# Recognition of a Roadblock/LAMTOR2 domain by a minibinder

The Roadblock/LAMTOR2 domain-containing protein from Micrococcales presents an exposed β-strand edge beside a long helix, with a largely nonpolar groove between them and a loop at either end. A 68-residue minibinder covers this surface, pairing its fourth strand with the target's edge strand and laying its two helices against the target's helix. All structures and binding outcomes described here are computer predictions, not measurements.

Target sequence: MIIRQNGLQVAATLRHAVEGIRRVILVQRDGTPFSDDGPEHDRDRLGALVVASVEMAHHTAAGASLTGLATCTIRTDDGAVVAVPVGDRFALAVIVEPTVNLVLLQRVLQPQVDHLLALDGGA

Starting binder sequence: MLKVEHNPEKKELIVDIGDMRIKAVKKDGELNVDIDLKNAGIEDIEKKIPAKMENGDFKEAIEEIKKQ

Predicted structure:
């Protein structure tokens, strides 16, 4: 079972390993924030943003019969959002500076997603 | 303005809808999707993505992909 401290510990681990992380947020499938290392005033907005991004990625790829979304990266002029489905209950999102090493981030993300999956699916 | 490039052999899809470009690639069983929003910031994502999904050009792109 995932608890809020699990998401906060993942955030700390990621920030230690990767320079340029602005925020790490774990959200439920409905967009409800579950853990968040950033300020409260825009938390719900970011939860909605994460769900919308994952939904578009799924929808577009499904048009070409591509399934099994591992990572969705939204790049903008002032930064990026890297969103990763964590089973069918959560999504982990990392808000980053435009200069972040995305290859390093994705490499460090995988063990963290696997850890959260083990906690979510544990009996 | 609307461009769709679908390569089923490489499991690669590129959709260009003006200020948004989507690239989906499935490699080694992992699907990675990159969405590039031009002339936008992170704060614009929550509005622009749903609006683009309801856009006629996006719906036309999805239908074109299904034909290929």
């Amino acid at each position: 079972m995932i608890i809020r401290q699990n998401g906060l510990q993942v955030a700390a681990t990621l920030r230690h390993a990767v320079e340029g992380i602005r925020r790490v947020i774990l959200v439920q499938r409905d967009g409800t924030p579950f853990s968040d290392d950033g300020p409260e005033h825009d938390r719900d907005r970011l939860g909605a943003l994460v769900v919308a991004s994952v939904e578009m990625a799924h929808h577009t790829a499904a048009g070409a019969s591509l399934t099994g979304l591992a990572t969705c990266t939204i790049r903008t002029d002032d930064g990026a959002v890297v969103a990763v489905p964590v089973g069918d209950r959560f999504a982990l999102a990392v808000i980053v500076e435009p200069t972040v090493n995305l290859v390093l981030l994705q490499r460090v993300l995988q063990p963290q997603v696997d850890h959260l999956l083990a906690l979510d699916g544990g009996a | 303005m609307l461009k769709v490039e679908h390569n089923p052999e490489k499991k690669e899809l590129i959709v260009d809808i003006g200020d948004m470009r989507i690239k989906a690639v499935k490699k080694d069983g992992e699907l990675n999707v990159d969405i590039d929003l031009k002339n936008a910031g992170i704060e614009d994502i929550e509005k622009k993505i749903p609006a683009k999904m309801e856009n006629g050009d996006f719906k036309e792109a999805i239908e074109e992909i299904k034909k290929q």

Each variant carries one or more replacements in the binder and is compared with the parent sequence, the best design up to that point.

## The paired strand and the loop beyond it

The variant combining Val33Trp, Ile35Tyr and Ala40Tyr gives a large predicted loss and is set aside. In the parent, binder Val33 and Ile35 form backbone hydrogen bonds with the target's edge strand, the first resting on target Ala57 and Leu69, the second on Met56 and Ile74. Binder Ala40 continues the bonding at target Asp77. The variant cannot be placed reliably on the target, so its contacts are unknown. Aromatic rings probably overfill the groove, though no single replacement can be blamed.

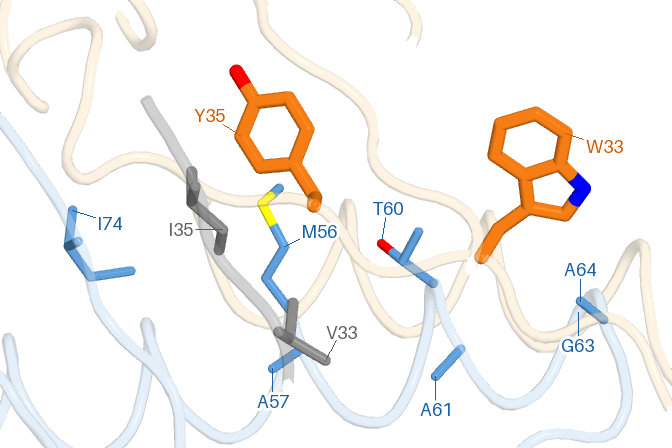
Val33Trp and Ile35Tyr are laid onto the parent's pose near target Met56, Ala57 and Ile74, with old side chains in gray, new ones in orange and target residues in blue. Throughout, dashed lines are the polar contacts of just the one model drawn; only those that persist from model to model count as bonds in the text.

Gly41Lys, in the loop after the binder's fourth strand, is expected to enhance affinity. Glycine only grazes target Thr76 and Asp78, whereas lysine lies against Asp78. Although the charges are complementary, no salt bridge appears, and the benefit may come simply from having a side chain here. Lys41 enters the parent sequence.

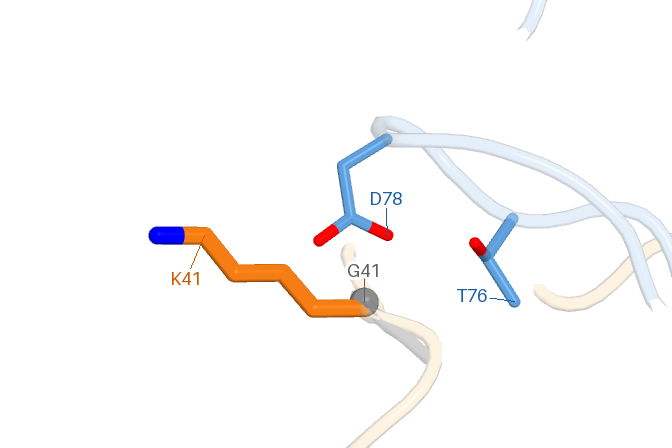
Gly41Lys is shown with target Thr76 and Asp78.

## The helices along the groove

With Ile49His, in its first helix, the design is less likely to bind, by the model. Isoleucine touches target Ala52 and Met56. Histidine keeps both, reaches target Leu49 and hydrogen-bonds to Ser53. Among the shifts elsewhere, binder Lys11 leaves target Leu66 and binder Met20 leaves target Met56. Burying a polar ring may cost more than its hydrogen bonds repay, and the parent keeps isoleucine.

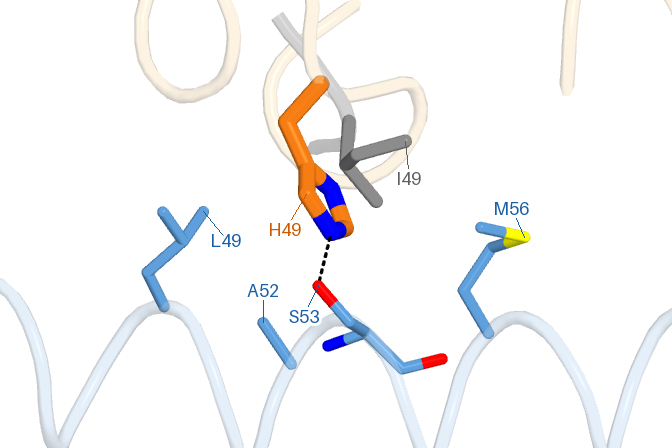
Ile49His appears among target Leu49, Ala52, Ser53 and Met56.

Lys66His leaves predicted affinity essentially unchanged and is not adopted. At this end of the binder's second helix, either side chain merely brushes target Gly63.

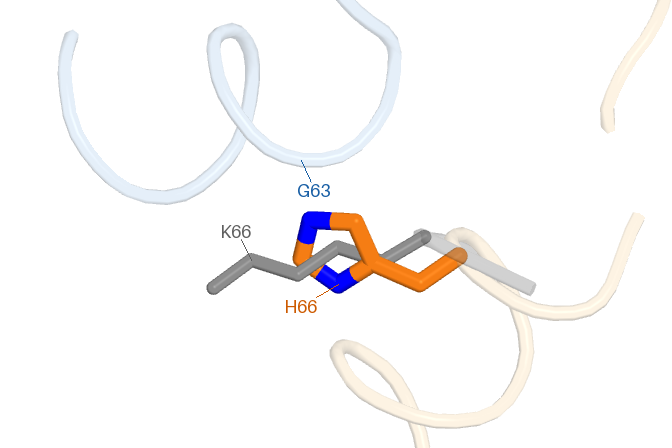
Lys66His is drawn beside target Gly63.

Together, Asn39Tyr and Ile45Trp are expected to reduce affinity. Binder loop position 39 has only marginal contact with target Asp77 in either form. In the first helix, Ile45 sits against target Leu49, Ile74 and Thr76. Tryptophan gives up Thr76, extends to target Leu46, Val50 and Val81, and hydrogen-bonds to Ser53. Meanwhile binder Ile42, Pro50 and Met53 lose target Gly79, Ala52 and His59, respectively. The bulky indole may displace its own helix, although its effect is not isolated. Neither replacement is kept.

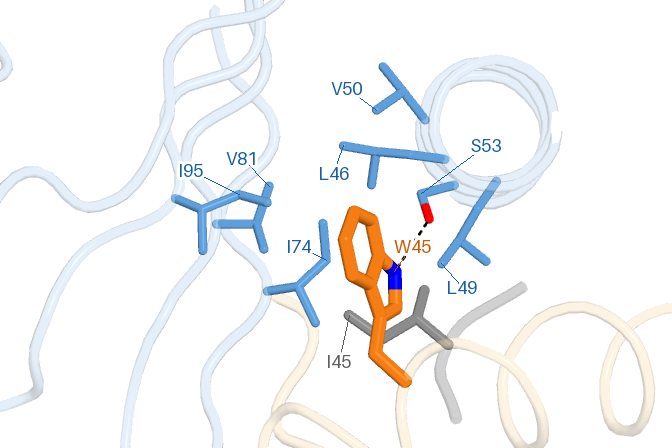
Ile45Trp is shown with target Leu46, Leu49, Val50, Ser53, Ile74 and Val81.

Phe58Tyr with Ile65Val, both in the second helix, brings a predicted gain. Binder Phe58 lies against target Met56, His59 and Thr60. Tyrosine preserves the ring's contact with Met56 and His59 and adds hydrogen bonds to His59 and Thr60. Binder Val65 covers target Gly63 and Ala64 just as isoleucine does. Elsewhere, binder Ala24 meets target Ala61, and binder Glu46 loses a salt bridge to target Arg45. The new hydroxyl, which finds polar partners with little added bulk, is a plausible cause, but the two replacements cannot be separated. Both pass into the parent sequence.

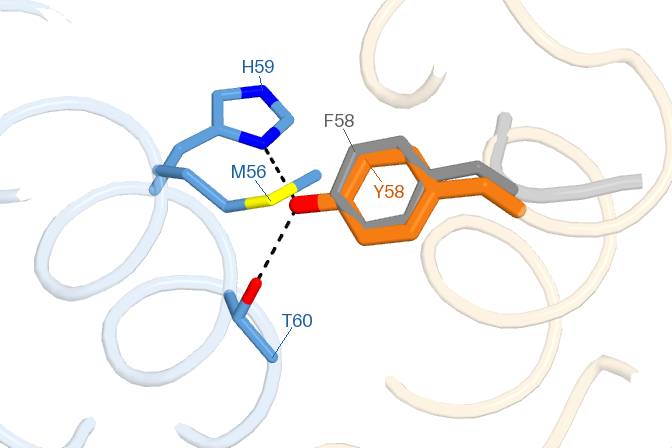
Phe58Tyr appears with target Met56, His59 and Thr60.

## The binder's sheet and the groove floor

Asp36Glu, on the paired strand, makes no appreciable difference to predicted binding. Aspartate scarcely reaches target Arg75, while the longer glutamate lies along it and forms a salt bridge. Binder Asn39 also gains a backbone hydrogen bond to target Asp77. Exposed ion pairs compete with water, which may explain the lack of benefit. Asp36 stays.

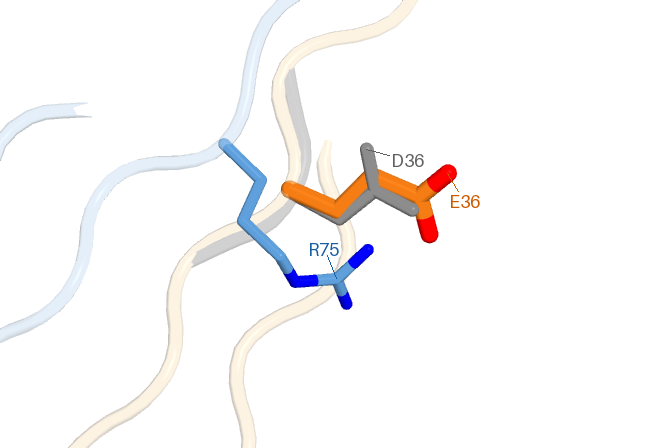
Asp36Glu is drawn next to target Arg75.

A predicted loss follows from Leu13Glu, on the binder's second strand. Both side chains contact target Thr60 and Ala64, but in the variant binder Lys11 no longer meets target Leu66. This uncharged patch probably offers a carboxylate too little compensation for shedding its water, so leucine is retained.

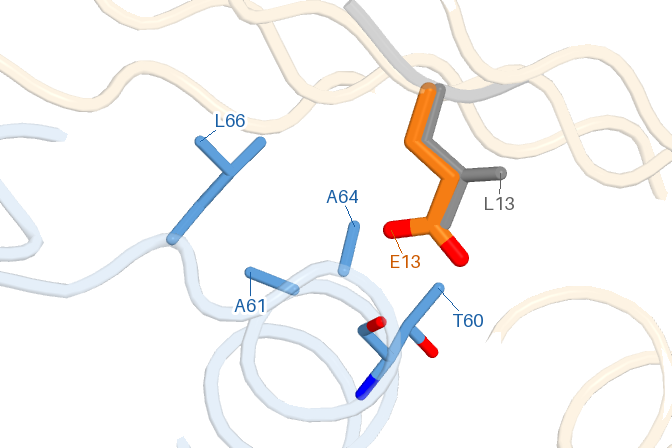
Leu13Glu is shown with target Thr60, Ala61, Ala64 and Leu66.

The pair Asp36Tyr and Ile45Tyr is expected to reduce affinity sharply and is discarded. Binder Tyr36 makes fuller contact with target Arg75 than aspartate does. Binder Tyr45 exchanges target Thr76 for Val81 and hydrogen-bonds to Ser53 and the backbone of Leu49. Some neighboring contacts form, including the salt bridge to target Arg45, but binder Glu46, Pro50 and Met53 lose target Ala48, Ala52 and Glu55, respectively. As with tryptophan, a large ring at position 45 seems to unseat the first helix, though Tyr36 may share responsibility.

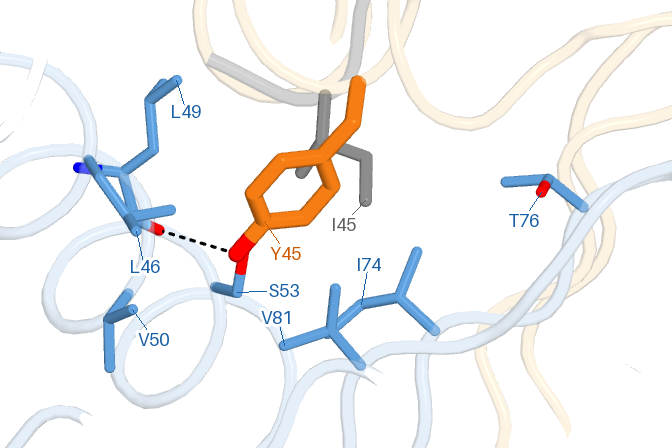
Ile45Tyr appears among target Leu49, Ser53, Ile74, Thr76 and Val81.

## The acidic turn and the interface rim

Lys41Tyr leaves the design about as likely to bind, by the model. Tyrosine maintains the contact with target Asp78 and spreads onto Asp77. That a neutral ring does as well suggests that positive charge is not essential beside this acidic turn. The parent keeps lysine.

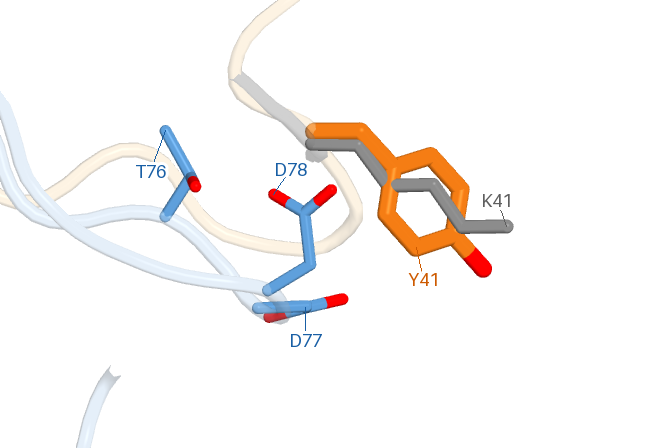
Lys41Tyr is drawn with target Thr76, Asp77 and Asp78.

Ile42Pro, Lys52Tyr and Met53Phe, all in the first helix, produce a large predicted loss. Binder Ile42 hydrogen-bonds through its backbone to target Thr76 and Asp78 and nestles against Gly79, Ala80, Val81 and Ile95. Proline only leans on Asp78, while binder Ala40 loses a hydrogen bond to target Asp77 and binder Lys41 leaves Asp78. Farther along, binder Tyr52 takes up contact with target Met56 as binder Ile22 loses it, and Phe53 keeps the methionine's partners. Proline, which has no amide hydrogen to donate, is the likeliest cause, although it is not tested alone. None of the three is carried forward.

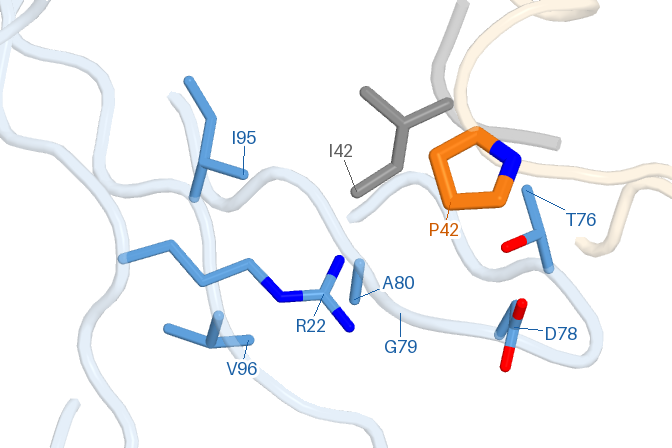
Ile42Pro is shown with target Thr76, Asp78, Gly79, Ala80 and Ile95.

Pro50Trp is predicted to be roughly neutral. Tryptophan adds target Glu55 to the proline's contact with Ala52, and binder Ile49 reaches target Ser53. However, binder Ile42 loses target Ala80 and Ile95, and binder Glu46 loses target Arg45. These shifts may cancel, and Pro50 remains.

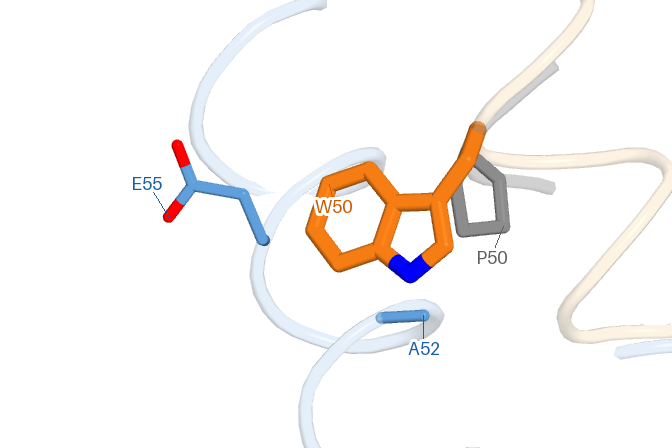
Pro50Trp appears beside target Ala52 and Glu55.

Asn32Tyr with Asn39Tyr yields neither a predicted gain nor a loss, so the parent stands. On the paired strand, Tyr32 trades a hydrogen bond to target Thr71 for surface contact with Ala70 and Thr71. Binder position 39 still only skims target Asp77, to which binder Ala40 loses a hydrogen bond. The tolerance of Tyr39 here hints that tryptophan drives the earlier predicted loss from Asn39Tyr with Ile45Trp.

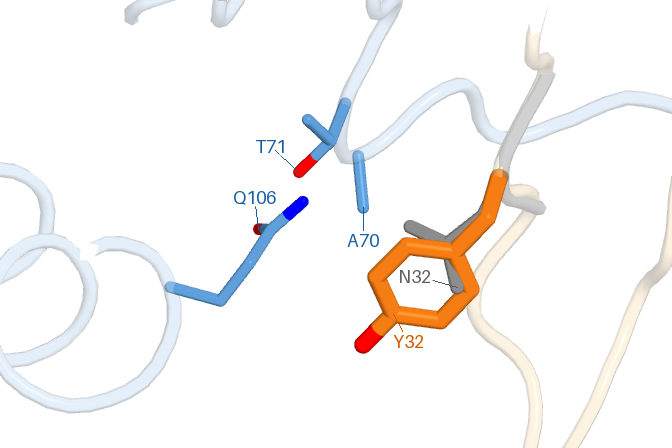
Asn32Tyr is drawn with target Ala70, Thr71 and Gln106.

Expected affinity holds steady with Glu43Ser, near the start of the first helix. A backbone hydrogen bond to target Arg45 gives way to a glancing contact, which suggests that the bond contributes little. The replacement is not retained.

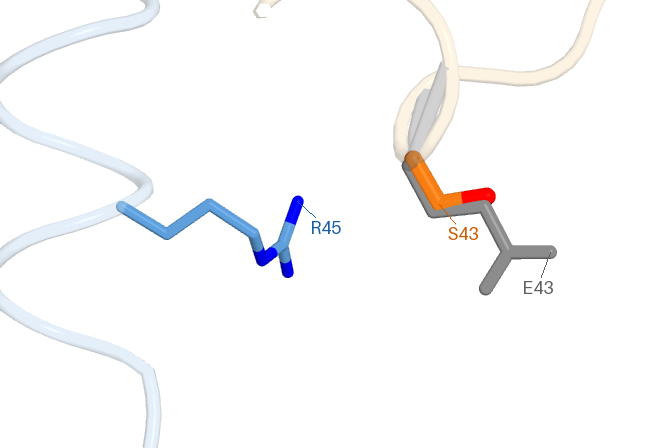
Glu43Ser is shown next to target Arg45.

## The nonpolar center

Ile45Val, Ile49Leu and Glu64Ile together make the design more likely to bind, by the model. Binder Val45 keeps target Leu49 and Ile74 but releases Thr76. The binder's new Leu49 keeps target Ala52 and Met56 and adds Ser53 and Ile74, spanning the groove from helix to strand. Binder Ile22, Ala24 and Ile62 lose target Met56, Ala61 and His59, respectively. Binder position 64 has no steady contact with the target before or after, so contacts cannot explain any part it plays. A better distribution of aliphatic bulk is a reasonable inference, but the credit belongs to the set, and all three join the parent sequence.

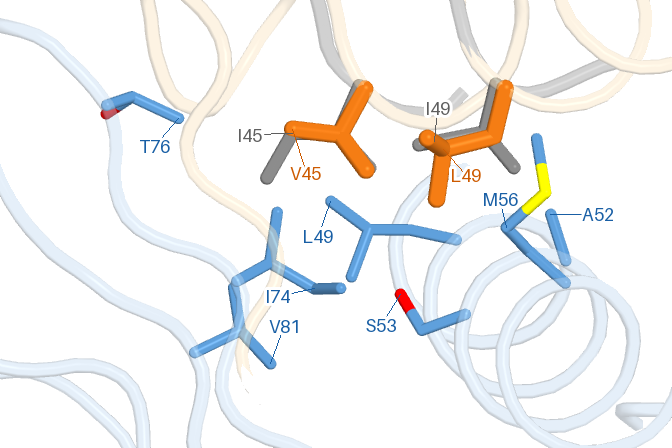
Ile45Val and Ile49Leu appear with target Leu49, Ala52, Ser53, Met56, Ile74 and Thr76.

Ile35Val has no clear effect on predicted affinity and is not adopted. Valine preserves the backbone hydrogen bonds to target Thr73 and Arg75 and the contact with Ile74. It no longer reaches target Met56, while binder Ile62 regains target His59. A slightly smaller β-branched residue apparently supports the strand pairing equally well.

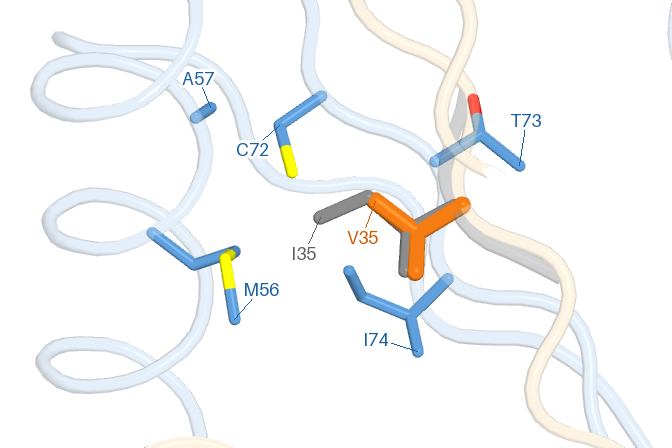
Ile35Val is drawn with target Met56, Thr73 and Ile74.

## The interface as a whole

The best design carries Gly41Lys, Ile45Val, Ile49Leu, Phe58Tyr, Glu64Ile and Ile65Val. It shows a large predicted gain over the starting binder, and its interface is modelled with confidence.

Final binder sequence: MLKVEHNPEKKELIVDIGDMRIKAVKKDGELNVDIDLKNAKIEDVEKKLPAKMENGDYKEAIEIVKKQ

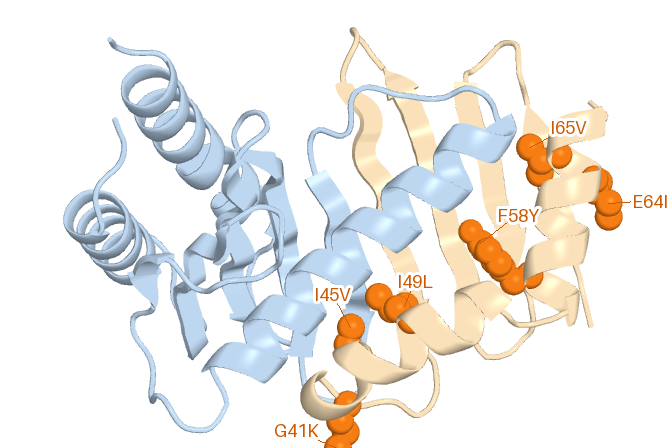
The whole final complex is shown with the target in pale blue, the binder in pale orange and the side chains that differ from the start as orange spheres.

The predictions favor a binder that extends the target's sheet and fills the adjoining groove with nonpolar side chains of moderate size. Binder Leu31, Val33, Ile35 and Leu37 carry the strand pairing, with valine also acceptable at 35. At the target's acidic turn, the favored arrangement has backbone hydrogen bonds from binder Ala40 and Ile42, and lysine or tyrosine rather than glycine at 41.

Along the target's helix, the predictions favor aliphatic residues at binder positions 45 and 49, leucine at 13 and, as part of a paired change, a tyrosine at 58 that can hydrogen-bond to target His59 and Thr60. They disfavor histidine at 49 and glutamate at 13. On the evidence of combined replacements, large aromatics at 33, 35 and 45 and proline at 42 are also best avoided. Binder rim positions such as 32, 39, 43, 50 and 66 tolerate the changes tried, but neither extra contact there nor a salt bridge from position 36 brings a predicted gain.